The target is the ribonuclease VapC from Alphaproteobacteria. Its binding site is mostly helical, with hydrophobic side chains among polar and positively charged ones.

The target sequence is: MAGALLDTHALYWAVSGESRLSSQAVTVFGQSQTDGRLFISPISAWEMSLAAQKRVNALNFGNLSLEEWFSRARKQILFRPLPITQRIAIEAATVAKDTGHRDPADCYMIATARVRKIPVITRDAVILKIAASGYVSAIAC

The starting design is an 80-residue helical minibinder: MSEEEKERIAEEAYRILKRRFKGLSREVSDEEFLKRLRKEIKKVVEKYRKPDSSEKSKEELRAYLLAKVFMRWQREEAAA

Here is the predicted structure of the unmutated complex.
């Protein structure tokens, strides 16, 4: 059961190079890319759209639209989107209940990882803490 | 192998392959380019591996180097 799911920050950092990723995460990138099993969620497009709208610390895509940014990012790190199915949406609500963590984006990421039985590549301390209990598999980046 | 050592090897690999593969990524598909890059990364791993390294350890270094080199190449060369 190979593969890994990038959270939104991991995706951004991998493409931009603005923050160094852990060697463990980079190794999983290479393993997953080789097998075509490096994944993202459509939730990341939503999160990045919101981040681009921020008054302070807005993400910078240069002169690219977000759609153009994603097109180039896909070629750069060879990921595939995983759709949000009805099962994943239902699981996301269960994640919120089970963990008490109500951030919808995080719940969807965890739910996708749980349904697909793959780790989340993340630096988010909350997701990593949830993973430490065995609720979801995660790789710190 | 230390993080600094891995970074040094990745930088050396990138320099060698950028010189050797100049122009190639524009002439072949991303899949073909990745295939050729994997082959060269395997040679780099054999050059820098520790004598007692396991096959798993070598595979992990290959994966690490491939990811570092490919992502950097796509960022720097594909934008040109």
């Amino acid at each position: 059961m190979a593969g890994a799911l990038l959270d939104t920050h991991a995706l951004y950092w991998a493409v931009s190079g603005e923050s160094r990723l852990s060697s463990q995460a980079v190794t999983v990138f290479g393993q997953s890319q080789t097998d075509g099993r490096l994944f993202i969620s459509p939730i990341s497009a939503w999160e990045m759209s919101l981040a681009a709208q921020k008054r302070v610390n807005a993400l910078n895509f240069g002169n690219l639209s977000l759609e153009e940014w994603f097109s180039r990012a896909r070629k750069q790190i060879l990921f595939r989107p995983l759709p949000i199915t009805q099962r994943i949406a239902i699981e996301a609500a269960t994640v919120a209940k089970d963990t008490g963590h109500r951030d919808p984006a995080d719940c969807y990421m965890i739910a996708t990882a749980r349904v697909r039985k793959i780790p989340v590549i993340t630096r988010d301390a909350v997701i990593l803490k949830i993973a430490a209990s065995g609720y979801v598999s995660a790789i710190a980046c | 192998m230390s993080e600094e050592e891995k970074e040094r090897i990745a930088e050396e690999a990138y320099r060698i392959l950028k010189r050797r593969f100049k122009g190639l990524s524009r002439e072949v598909s991303d899949e073909e380019f990745l295939k050729r890059l994997r082959k060269e990364i395997k040679k780099v791993v054999e050059k820098y591996r520790k004598p007692d390294s396991s096959e798993k350890s070598k595979e992990e270094l290959r994966a690490y180097l491939l990811a570092k080199v490919f992502m950097r190449w796509q960022r720097e060369e594909a934008a040109a």

The site runs along the target's S23 to T34 and R72 to L78, with A14 to R20 nearby. All structures here are computed models, and the binding outcomes are predictions drawn from them, not measurements. Each trial is compared with the parent sequence, the best design so far.

Does predicted binding survive L66I intact? No, it weakens sharply. L66, on the binder's third helix, only grazes the target's T34, yet with isoleucine no reliable complex emerges. That slight contact does not explain the loss, though a beta-branched side chain may fit the helix poorly.

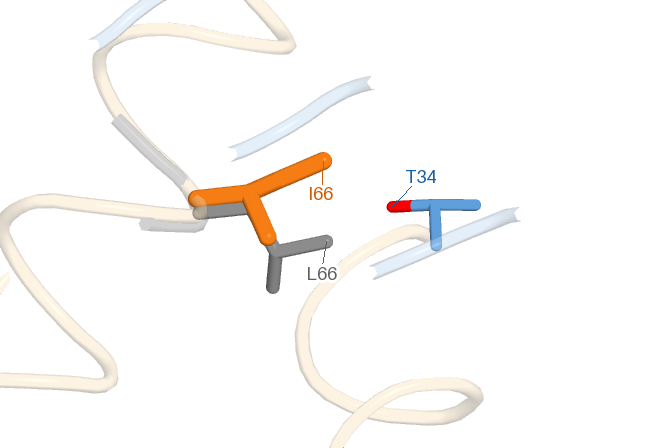
L66I beside target T34, with the old side chain gray, the new one orange and target residues blue. Dashes in these pictures mark polar contacts in a single prediction; the text counts only contacts that most of the models share.

Is E3D likely to harm binding? No, it is likely very beneficial, and it enters the parent sequence. On the first helix, E3 hydrogen-bonds to the target's S23, which the shorter aspartate only brushes. The contacts leave this gain unexplained.

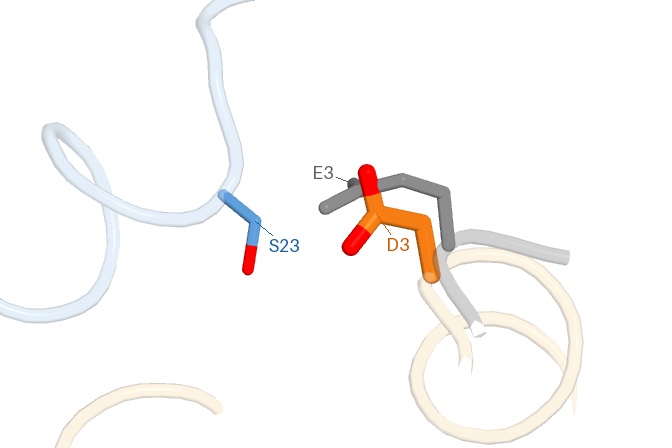
E3D beside target S23.

Does A63G give the target a stronger partner than the parent sequence? No, a much weaker one is predicted. A63, on the third helix, nestles against the target's T27, G30 and Q31, whereas glycine hardly reaches them. Losing the methyl group probably costs both close packing and helix stability.

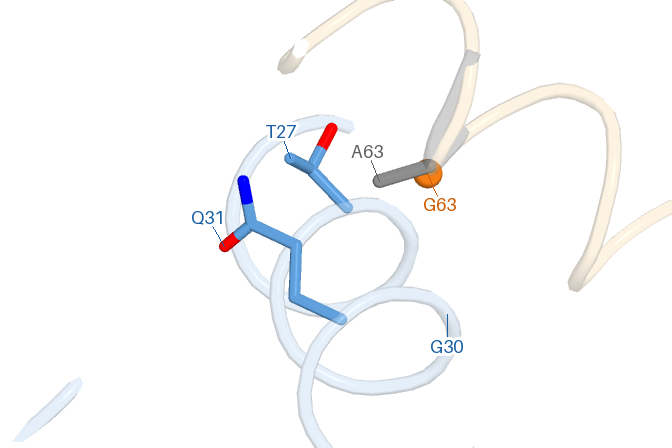
A63G with target T27, G30 and Q31.

How would you describe the expected impact of R75P on binding? Negative, most likely. Late in the third helix, R75 hydrogen-bonds to the backbone of the target's A14 and rests on Q76. Proline only skims target R72 and Q76, and neighboring contacts rearrange, perhaps because it distorts the helix.

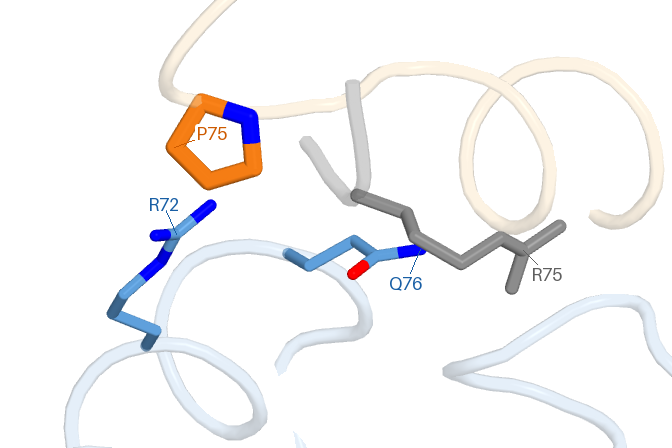
R75P with target R72 and Q76, the old binder laid onto the new pose.

Does modeled binding survive A67W intact? No, it weakens greatly. A67, on the third helix, sits against the target's V26 and F29, and tryptophan leaves the binder without a dependable placement. There is probably too little room for its rings.

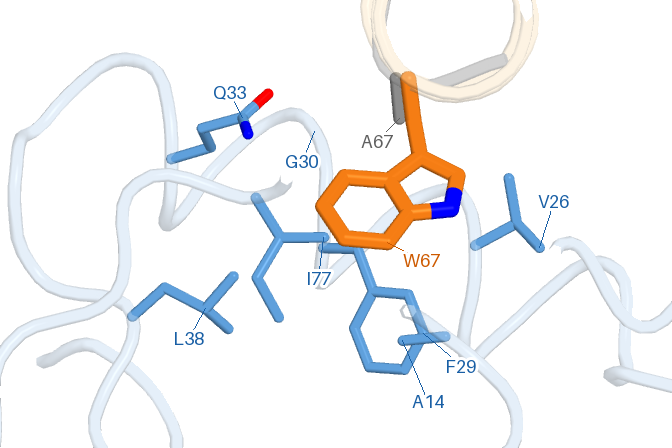
A67W amid target residues including V26, F29, G30 and Q33.

Is K6A expected to harm binding? Yes, it is likely harmful. K6, on the first helix, hydrogen-bonds to the target's S23. Alanine keeps no lasting contact, presumably because it lacks both the reach and the amino group.

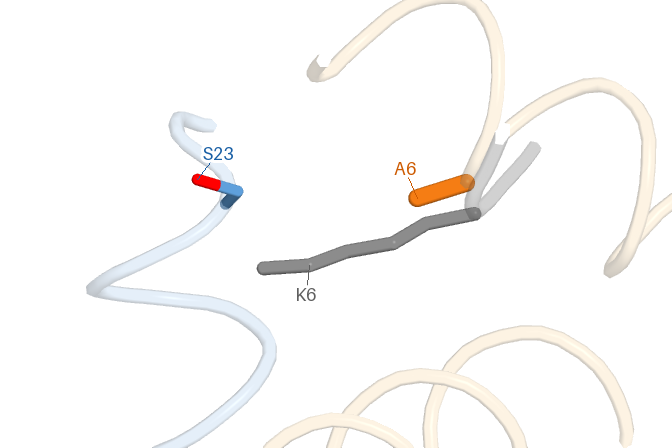
K6A beside target S23.

Could D3Q give the target a stronger partner? No, the prediction is a far weaker one. D3 touches the target's S23 only lightly, yet glutamine yields no convincing complex. Taken with the earlier glutamate, this suggests that the position prefers a short, acidic side chain.

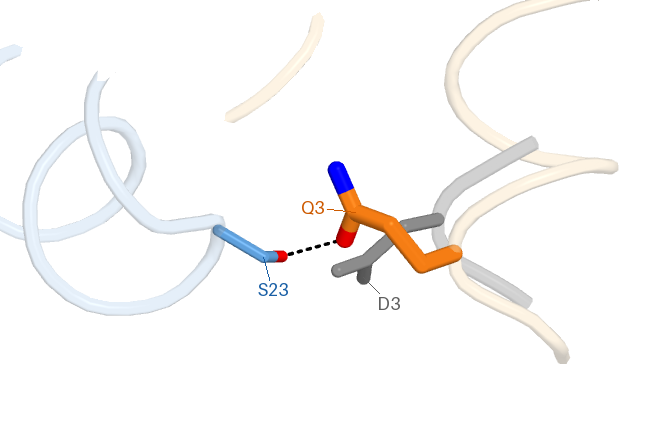
D3Q beside target S23.

What is the predicted impact of D30Q with K68T on binding? Strongly negative, most likely. On the second helix, D30 forms a salt bridge with the target's K75; glutamine hydrogen-bonds to that residue's backbone instead and still lies against L78. On the third helix, K68 leans on the target's V26, which threonine scarcely reaches. Either mutation could be responsible.

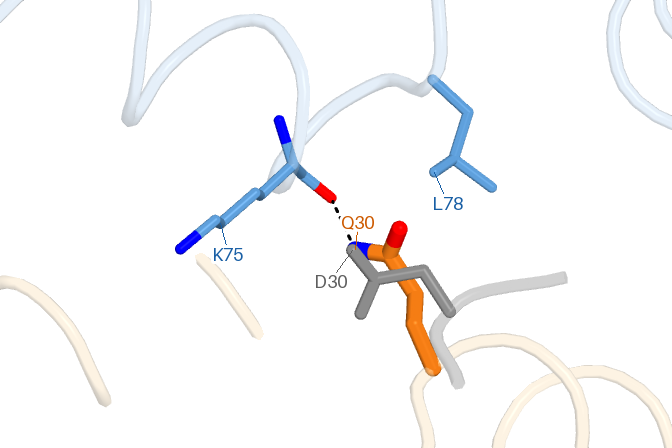
D30Q with target K75 and L78.

Does computed binding survive L34F and M71L together? No, it falls steeply. L34, on the second helix, meets the target's Q33 and L78, while M71, on the third, meets its F29 and I77. The mutant cannot be placed with confidence. A bulky ring or a branched side chain may spoil the fit, but the effects cannot be separated.

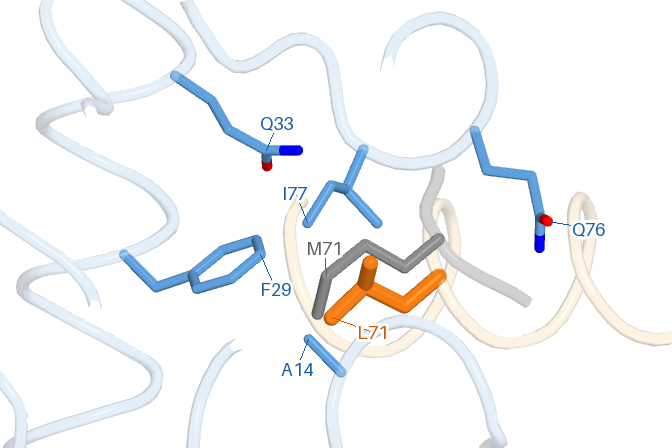
M71L amid target residues including F29, Q76 and I77.

Is E60H predicted to harm binding? Yes, it is likely very harmful. E60, on the third helix, lies against the target's T27, and histidine gives no trustworthy bound arrangement. The lost negative charge may matter, though this contact alone does not show why.

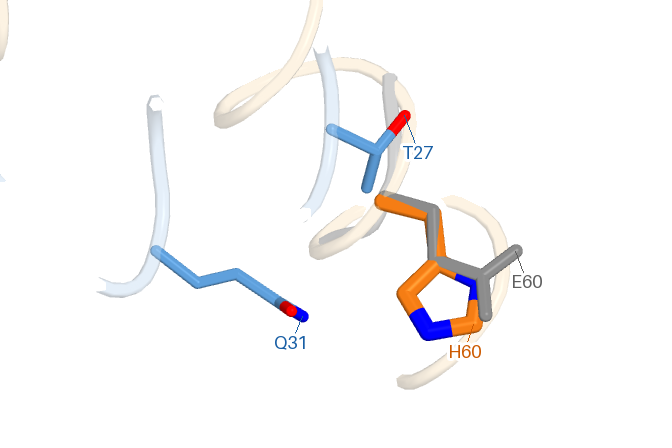
E60H with target T27 and Q31.

Does Q74R give the target a stronger partner than the parent sequence? Yes, a stronger one is predicted, and the mutation is carried forward. At this third-helix position, both residues hydrogen-bond to the backbone of the target's K75 and rest on Q76. The binder's D30 loses its salt bridge to K75, so the contacts offer no clear reason for the gain.

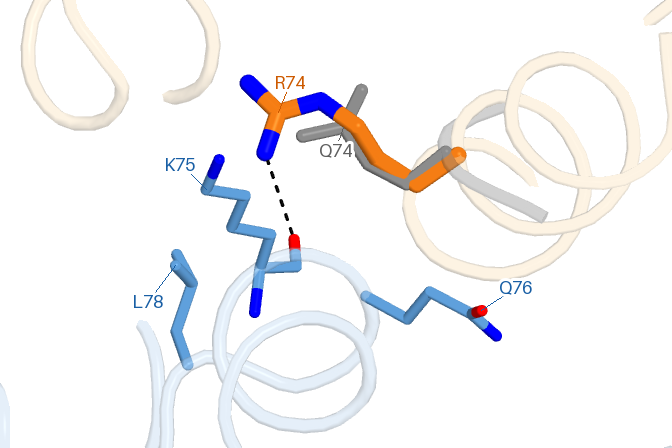
Q74R with target K75, Q76 and L78.

How would you describe the modeled impact of E7R with L34H on binding? Positive, most likely, and both join the parent sequence. On the first helix, E7 has no stable contact, while arginine lies against the target's R20 despite their like charges. Histidine extends position 34's contact from target L78 to the polar Q33 and T34, which may suit its polar ring. Elsewhere, the binder's E31 gains a salt bridge to the target's R74, and D3 hydrogen-bonds to target S23. Neither mutation can be credited alone.

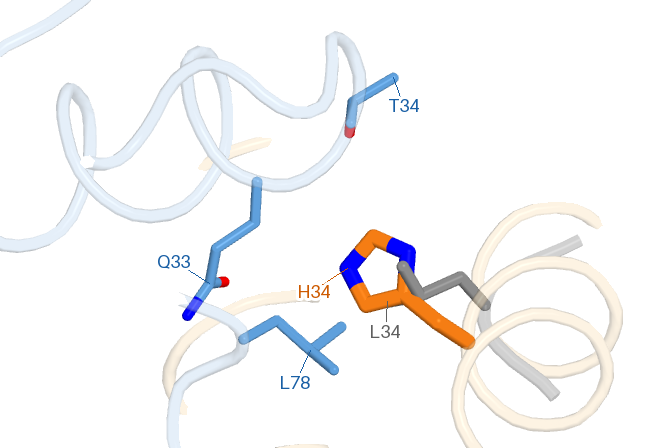
L34H with target Q33, T34 and L78.

Does predicted binding survive R75V intact? No, it weakens greatly. Arginine rests on the target's Q76, whereas valine meets S16 and G17, and the binder's E31 and E59 lose their links to target R74 and Q31. As with proline, a short residue less suited to a helix may shift the binder.

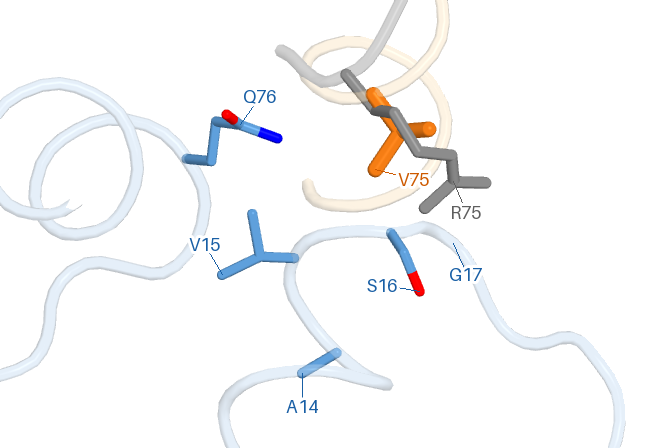
R75V amid target residues including S16, G17 and Q76.

Are R38Y and M71H together expected to harm binding? Yes, they are likely very harmful. R38, on the second helix, touches the target's T34, a contact tyrosine does not keep. Histidine at 71 retains target I77 but trades F29 for Q76, and the binder's A67 also leaves F29. Uncovering that hydrophobic ring is a plausible cost, though neither mutation is tested alone.

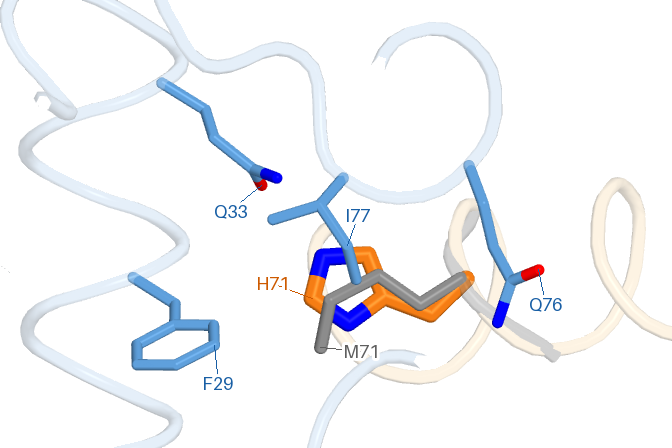
M71H with target F29, Q33, Q76 and I77.

Would E31R give the target a stronger partner? No, a roughly equivalent one is predicted, so the parent sequence stays. This second-helix position loses its salt bridge to the target's R74, while the backbone of the binder's A78 gains a hydrogen bond to target R72. The bridge may be dispensable, or the new bond may compensate.

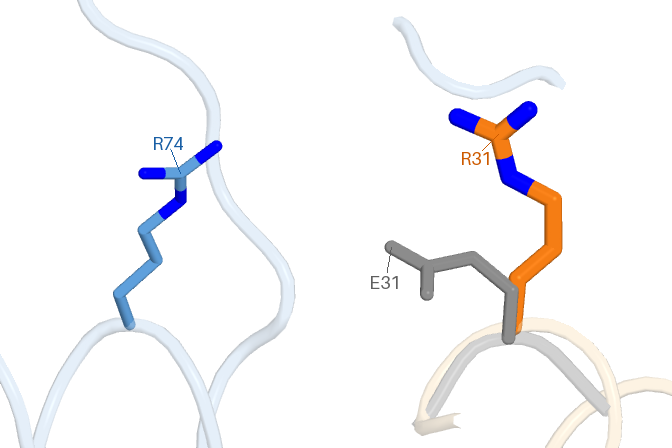
E31R beside target R74.

What impact is F70V expected to have on binding? Strongly negative, most likely. F70, on the third helix, covers the target's Q76 and L78, but valine just brushes Q76. Contacts made by the binder's E31, H34 and A63 also slip, suggesting that the large ring helps seat the binder.

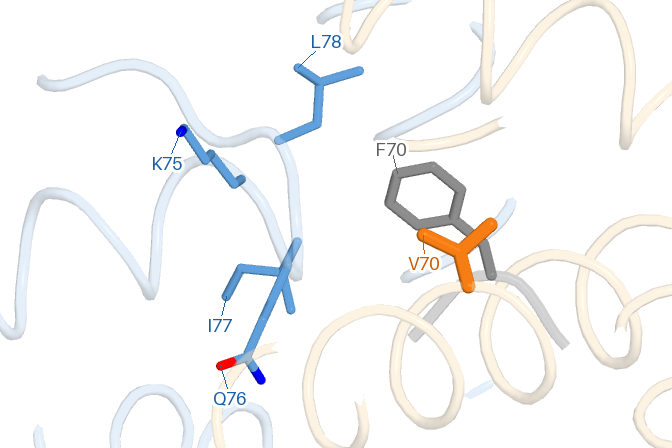
F70V with target K75, Q76, I77 and L78.

Does modeled binding survive A67L intact? No, it weakens severely. Alanine fits against the target's V26 and F29, while leucine, like tryptophan, produces no credible complex. Space appears to matter more here than added hydrophobicity.

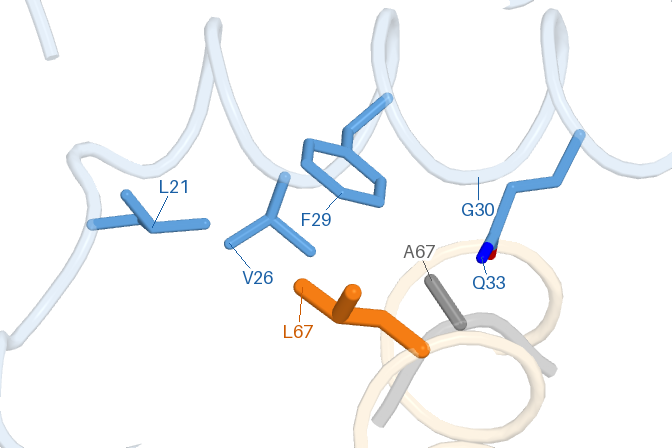
A67L amid target residues including V26, F29 and G30.

The best design overall carries E3D, E7R, L34H and Q74R, and is predicted to bind far better than the start: MSDEEKRRIAEEAYRILKRRFKGLSREVSDEEFHKRLRKEIKKVVEKYRKPDSSEKSKEELRAYLLAKVFMRWRREEAAA

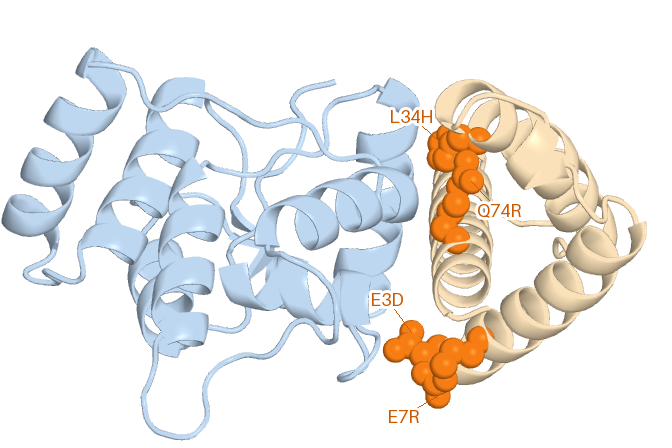
The final complex, with the target pale blue, the binder pale orange and side chains that differ from the start as orange spheres.

The predictions favor a binder whose third helix lies close against the target's V26 to Q31 and Q76 to L78. That means alanine at binder positions 63 and 67, a large ring at 70, arginine at 74 and 75, and keeping E60 and L66. Flexible, hydrophobic M71 and long K68 also appear useful, though they change only in pairs. Around this core, the models favor a short acid at 3 and lysine at 6, both facing target S23, along with R7 and H34 taken together. They disfavor bulk at 67, glycine at 63, and proline or beta-branched replacements at the third-helix positions tried.